# Tuning a minibinder against a peptidyl-prolyl isomerase

The target is a peptidyl-prolyl cis-trans isomerase from Actinomycetes.

Target sequence: MENMNVSGEFGRKPTLEFTDSTPSDELLVEVLHEGDGQVVEPGDTIHCHYLGQVWDGNVFDNSYDRGAPLSFQIGVGMVIPGWDEGLVGKRVGDRVLLSIPAELGYGERGVPQAGIPGGATLVFVTDILGVN

Starting binder sequence: DEEVERLKRELDELYERILEILRELGFREPGEIRFGAAPFEDMKEAIEENPDISEEEAERAIEELRRIFLRAKRIRKFLRRKKREEERRR

Predicted starting complex, target first:
């Protein structure tokens, strides 16, 4: 992704560095590390490590520091839309970089108490660890 | 256009209903529940781990939250499709 860099290996907490304060207004999805596992389908329960950061801003969440992956159902509206759209079709073992415009994240409202301002573009690095 | 505005209002109402449910269960501070990419799972976990919430109360609340999230998904999908249609015409 041209306006930022991701450091770190699959399964380990990444570091994001931004070279431009202006993100894309579209959902951008890049596979940083290709897995060879099961393809994620809508309705699957998947297990992920992830880090979420406001574009050129603060890290507002990450599973690596908590020491446990997040388990959730994908493709059914239980996560922000950018995750549903970006992770369906990926494989177990993928490290996926997601740039999520506000309309596919938390919109103009944001979640200020979690450090997500209104209108924010959200960047996630998501390691898909498994499917049940 | 009029349907778009009604659905946008419905999304706001769904958000406010989520906050109301959480307050009814005793979650009053903004930081009591983490919000990330998976807000439904964050809420579900917080509800299930709270010893002051009975299993019956938890099940009812989680079911209502699930319905809210599913409705919101349908609304957002519709609104995004309408926005793309308008952009193609212009």
């Amino acid at each position: 992704m041209e306006n930022m860099n991701v450091s770190g290996e699959f399964g380990r907490k990444p570091t994001l560095e931004f070279t431009d304060s202006t993100p894309s207004d579209e959902l951008l999805v890049e596979v940083l590390h290709e897995g060879d596992g099961q393809v994620v389908e809508p309705g699957d329960t998947i297990h992920c490590h992830y880090l979420g950061q406001v574009w050129d801003g603060n890290v507002f969440d990450n599973s690596y520091d908590r020491g446990a992956p997040l388990s959730f159902q994908i493709g059914v509206g239980m996560v922000i839309p950018g995750w549903d759209e970006g992770l369906v079709g990926k494989r177990v073992g993928d490290r996926v970089l997601l740039s999520i415009p506000a309309e596919l994240g938390y919109g103009e409202r944001g979640v200020p108490q979690a450090g997500i301002p209104g209108g924010a573009t959200l960047v996630f690095v998501t390691d898909i660890l498994g499917v049940n | 256009d009029e349907e778009v505005e009604r659905l946008k209002r419905e999304l706001d109402e769904l958000y406010e209903r989520i906050l109301e449910i959480l307050r009814e269960l005793g979650f009053r501070e903004p930081g009591e529940i983490r919000f990330g990419a998976a807000p439904f799972e964050d809420m579900k976990e917080a509800i299930e781990e709270n010893p002051d919430i009975s299993e019956e109360e938890a099940e009812r609340a989680i079911e209502e939250l699930r319905r809210i999230f599913l409705r919101a998904k349908r609304i957002r999908k519709f609104l995004r499709r309408k926005k793309r249609e308008e952009e193609r015409r212009r």

All structures and outcomes here are computed predictions rather than measurements, and real binding may differ.

## Trial 1: D12Y

D12, in the binder's first helix, forms a salt bridge with target R109. Changing it to tyrosine is predicted to be harmful. The binder is no longer placed reliably, perhaps because a neutral ring cannot replace the charge pair. The starting design remains the template, the best design so far, on which each trial builds.

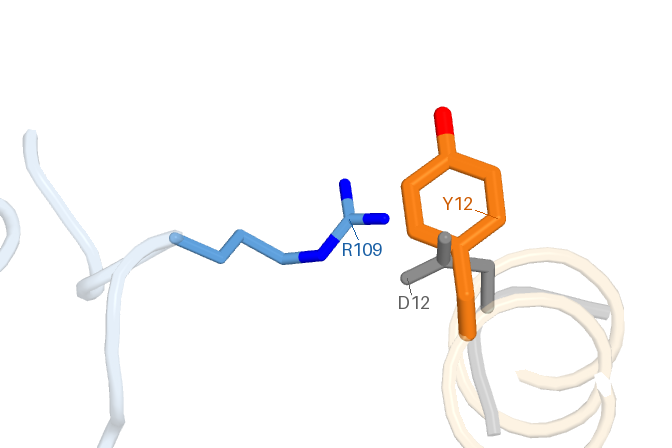
D12Y beside target R109, with the old side chain gray, the new one orange and the target blue. The close-ups each come from a single predicted structure, whose polar contacts are dashed; only those that persist from model to model count as bonds in the text.

## Trial 2: G36I and L70I

G36, in the binder's loop, hydrogen-bonds through its backbone to target Y106, while binder L70 in helix 3 rests on target M78. Isoleucine at both sites is predicted to be very harmful. No dependable pose emerges. A branched side chain may strain the loop, though neither change is tested alone.

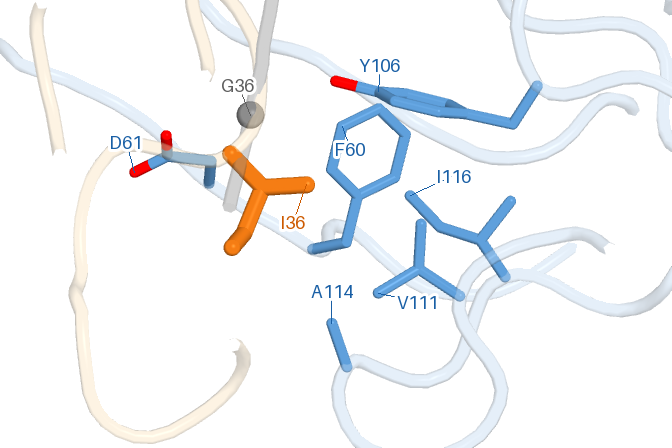
G36I among target F60, D61, Y106 and V111.

## Trial 3: F35A

Binder loop residue F35 lies against target V111. Trimming it to alanine is predicted to be harmless, but brings no gain and is not kept. Alanine still reaches V111, suggesting that the ring is dispensable.

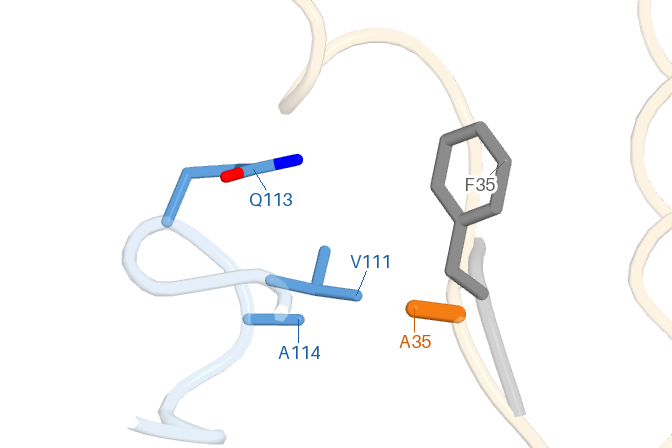
F35A near target V111, Q113 and A114.

## Trial 4: A38V

A38, in the same loop, only grazes target L70, M78 and V79. Valine here is predicted to be very harmful. The binder's placement becomes uncertain, probably because even this hydrophobic spot has little room for more than a methyl group.

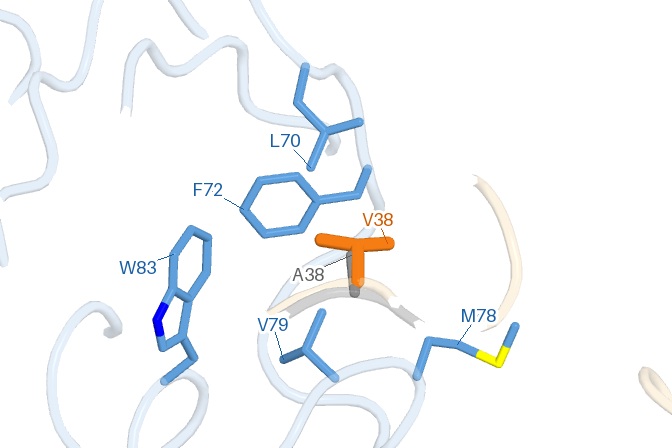
A38V with target L70, F72, M78 and V79.

## Trial 5: E41R and L70A

Binder E41 in helix 2 leans on target F72, and binder L70 on target M78. Together, arginine and alanine are predicted to be very harmful, leaving no well-defined complex. The charge reversal, the loss of hydrophobic bulk or both could be responsible.

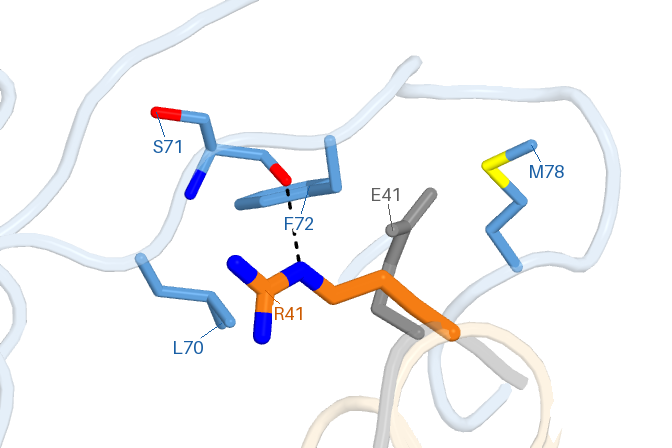
E41R near target S71, F72 and M78.

## Trial 6: A37W

Binder loop residue A37 nestles against target I80, W83 and F124, and shares a backbone hydrogen bond with I80. The change to tryptophan is predicted to be very harmful. The pose becomes unreliable, likely because the indole is too big for this pocket.

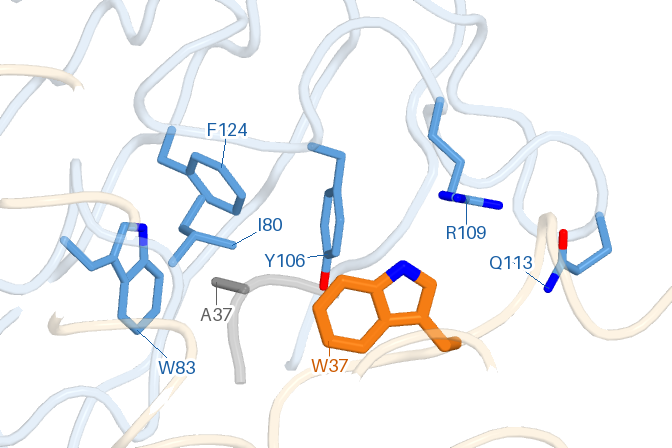
A37W laid onto the template's pose, with target I80, W83, Y106 and F124.

## Trial 7: K73F

In binder helix 3, K73 lies over target V76 and G77. Phenylalanine in its place is predicted to be very helpful, and this design becomes the template. The ring covers the same residues, so the gain may come from removing a positive charge from an uncharged patch while keeping it covered.

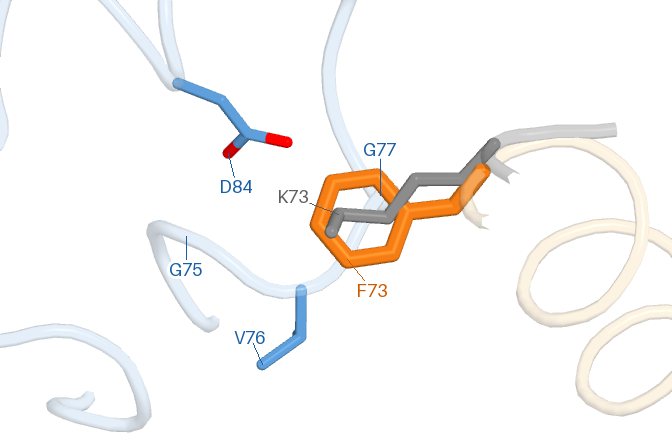
K73F with target G75, V76, G77 and D84.

## Trial 8: A38W

Tryptophan replaces the binder's loop alanine that skims target L70, M78 and V79. The change is predicted to be very harmful. As with valine, no trustworthy pose results, again suggesting a shortage of space.

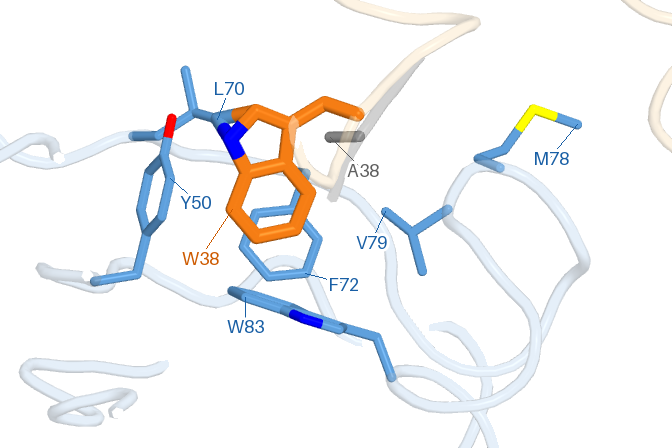
A38W among target Y50, L70, F72, M78 and V79.

## Trial 9: F40T and R80W

Binder F40 in helix 2 presses on target M78, and binder R80 in helix 3 touches target L104 and pairs with E85. The double change is predicted to be very harmful. The binder has no settled position, plausibly because it gives up hydrophobic packing and a salt bridge at once.

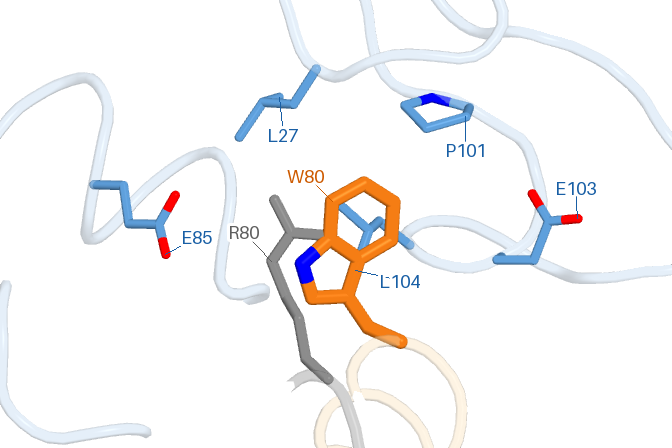
R80W near target L27, E85 and L104.

## Trial 10: G36K

Lysine replaces the binder's loop glycine whose backbone bonds to target Y106. This is predicted to be harmful. The bond survives and the lysine reaches target D61, but it also approaches target R66, where repulsion may outweigh the added contact.

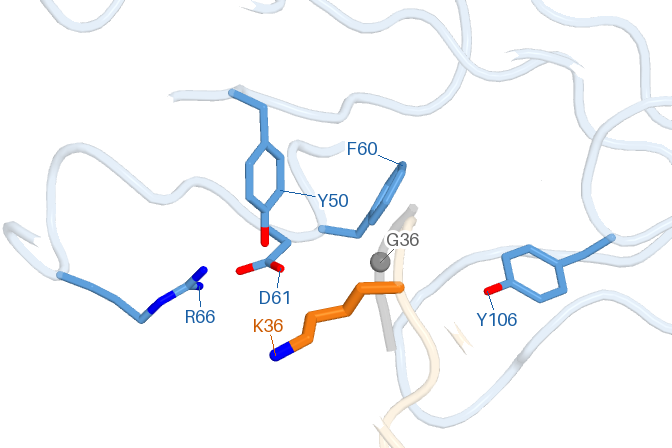
G36K with target D61, R66 and Y106.

## Trial 11: Y15Q and A38Y

Binder Y15 in helix 1 rests on target R109, while binder A38 brushes target L70, M78 and V79. The pair of changes is predicted to be very harmful.

Yet glutamine keeps the R109 contact and hydrogen-bonds to the backbone of target G110, and tyrosine lies against target L70, F72, M78 and V79. These contacts do not explain the loss, although it matches the earlier enlargements of A38.

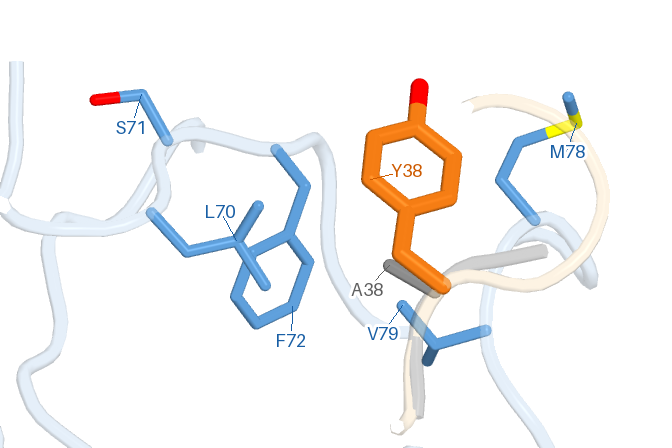
A38Y beside target L70, F72, M78 and V79.

## Trial 12: P30D and A37P

In the binder's loop, P30 touches target Q113, and A37 sits against target W83 and F124 while bonding to the I80 backbone. Aspartate and proline together are predicted to be helpful, and both enter the template.

D30 hardly reaches Q113, whereas P37 keeps alanine's contacts and adds target Y50. Proline may fill the pocket better and stiffen the loop, but its contribution cannot be separated from that of P30D.

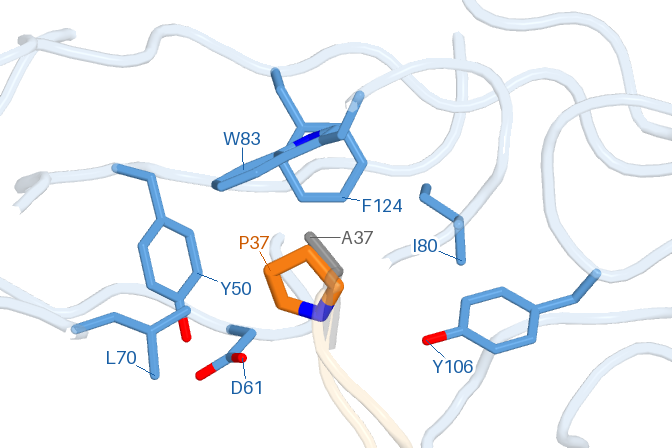
A37P among target Y50, I80, W83 and F124.

## Trial 13: A38L and P39L

Binder A38 lightly contacts target L70, M78 and V79, and its neighbor P39 in helix 2 rests on V79. Two leucines here are predicted to be very harmful. No reliable complex forms, which could reflect crowding at 38 or the loss of a proline that shapes the start of the helix.

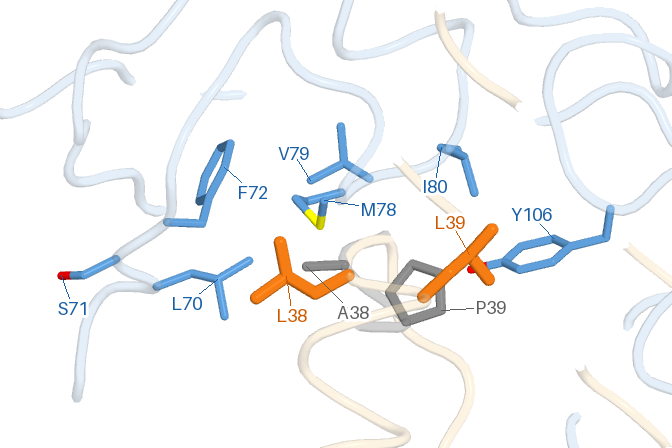
A38L and P39L with target L70, M78, V79 and I80.

## Trial 14: F69I and F73E

In binder helix 3, F69 touches target M78, and F73 covers target G75, V76 and G77. The combination is predicted to be harmless, with no advantage, so the template stands.

I69 still meets M78, but E73 keeps only G77. Binder R76 gains hydrogen bonds to the backbones of target E103 and G105, while binder R80 and K83 lose their salt bridges. These shifts may cancel, and they suggest that a ring at 73 is not essential.

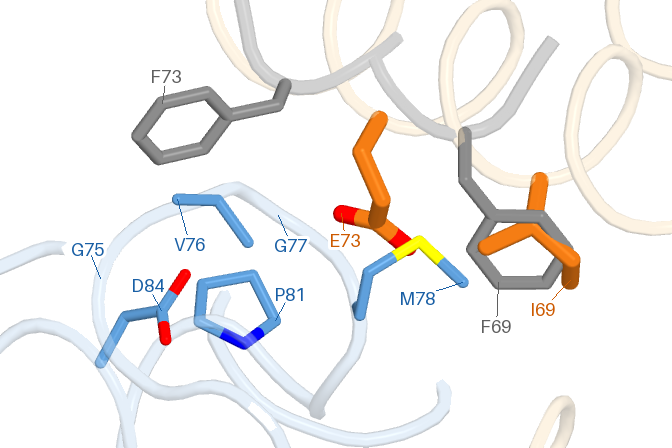
F69I and F73E near target G75, V76, G77 and M78.

## Trial 15: E16D

In the template, E16 of helix 1 makes only marginal contact with target R109. Shortening it to aspartate is predicted to be harmless and is not carried forward. D16 forms a salt bridge with R109, which may add little because binder D12 already pairs with that arginine.

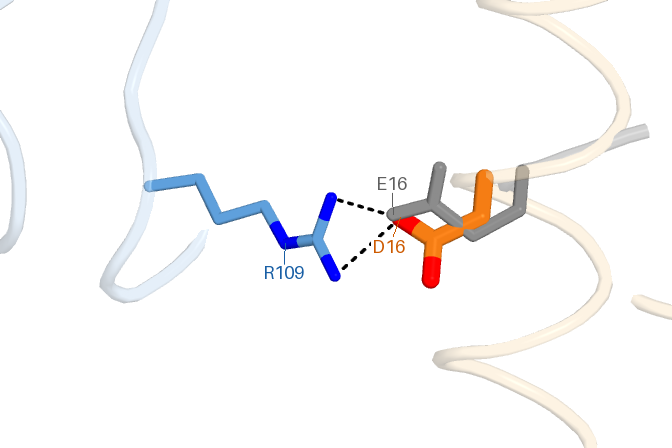
E16D beside target R109.

## Trial 16: R80V

Binder R80 lies along target L104 and E85, forming a salt bridge with the latter. The change to valine is predicted to be harmful. Valine makes no lasting target contact, presumably because it lacks both the reach and the charge.

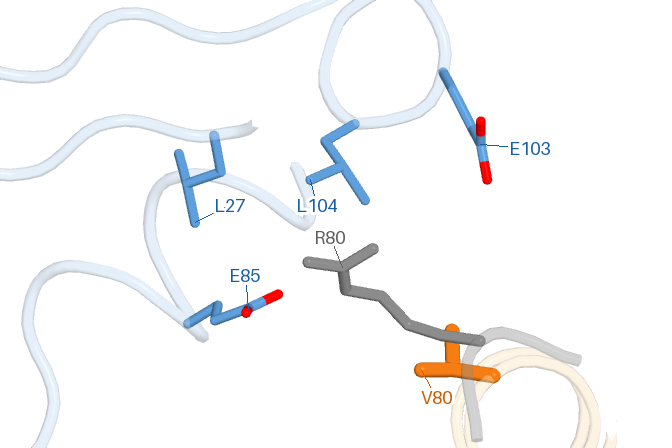
R80V with target E85, E103 and L104.

## Trial 17: P37K and P39M

Binder P37 occupies the pocket of target Y50, W83 and F124, and binder P39 touches target V79. Replacing both prolines is predicted to be very harmful. The pose is left in doubt, possibly because a charge enters an aromatic pocket or the backbone loses rigidity.

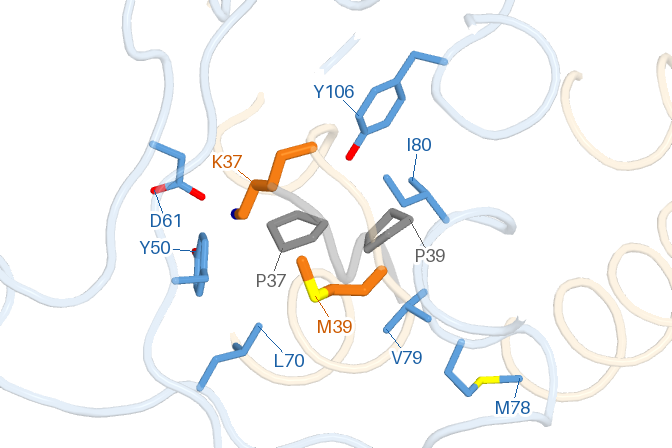
P37K and P39M laid onto the template's pose, with target Y50, V79 and I80.

## Trial 18: G31I and P37F

In the binder's loop, G31 just reaches target Q113, and P37 contacts target Y50, W83 and F124. These changes are predicted to be very harmful.

I31 finds no stable partner. F37 adds contacts with target L70, I80 and Y106, but binder R34 loses its salt bridge to target D61. The larger ring may displace the loop, though losing the glycine could also matter.

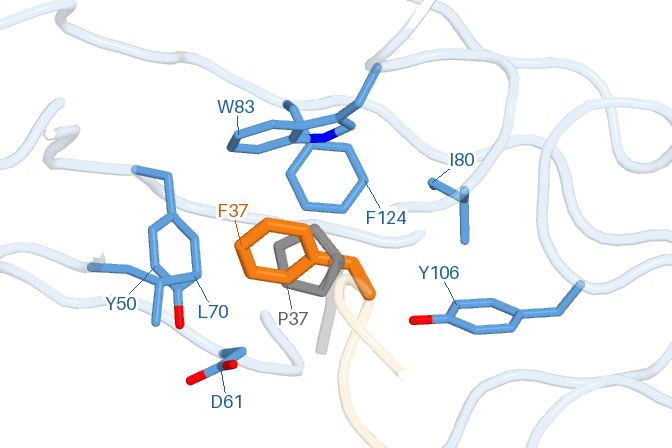
P37F among target Y50, L70, I80, W83 and F124.

## Trial 19: R34K and M43L

Binder loop residue R34 pairs with target D61 but sits near the like charge of target R66. M43, in binder helix 2, has no persistent target contact. Lysine and leucine are jointly predicted to be helpful, and both are kept.

Neither new residue holds a contact with the target. Relief of repulsion from R66 or better packing within the binder might account for the gain, but neither change is isolated.

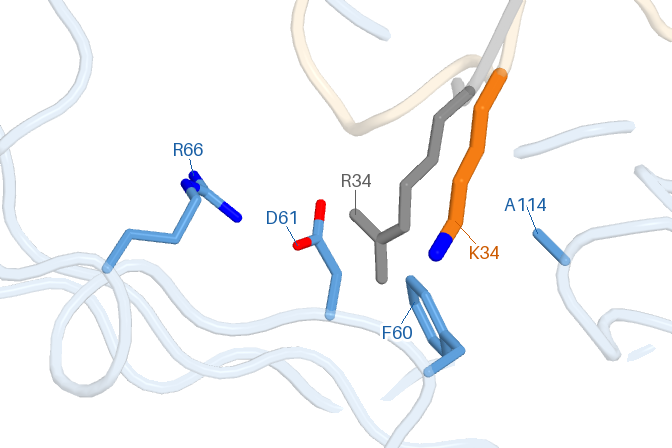
R34K near target D61 and R66.

## The resulting design

The best design overall carries P30D, R34K, A37P, M43L and K73F. It is predicted to be far better than the start, with a confidently modelled interface.

Final binder sequence: DEEVERLKRELDELYERILEILRELGFREDGEIKFGPAPFEDLKEAIEENPDISEEEAERAIEELRRIFLRAFRIRKFLRRKKREEERRR

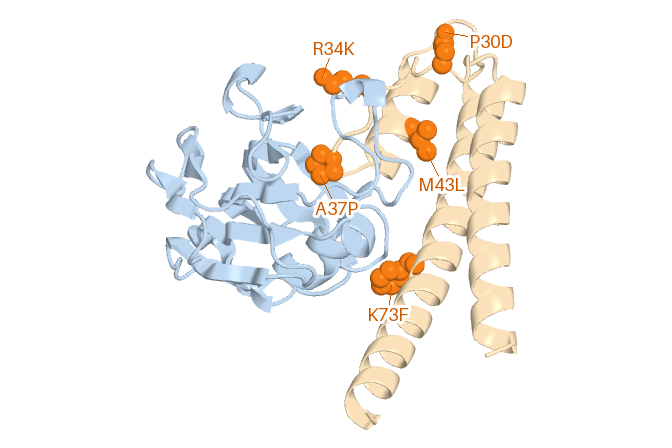
The final complex, with the target pale blue, the binder pale orange and the changed side chains as orange spheres.

## What this target wants from a binder

The predictions favor a compact binder loop: glycine at 36 bonding to target Y106, proline at 37 against target Y50, W83 and F124 with a backbone bond to I80, and alanine at 38. Around it, they favor hydrophobic side chains at binder 39, 40, 69, 70 and 73 over the target loop from G75 to V79, with binder E41 against target F72. Phenylalanine in place of lysine at 73 is the clearest single gain, although glutamate is tolerated there alongside F69I.

At the edges, complementary charges are favored: binder D12 with target R109, binder R80 and R84 with target E85, and binder K83 with target E103.

The predictions disfavor larger residues at binder 36 and 38, aromatics or lysine at 37, positive charge near target R66, and removal of the charge at binder 12 or 80. Extra contacts alone do not make a better design.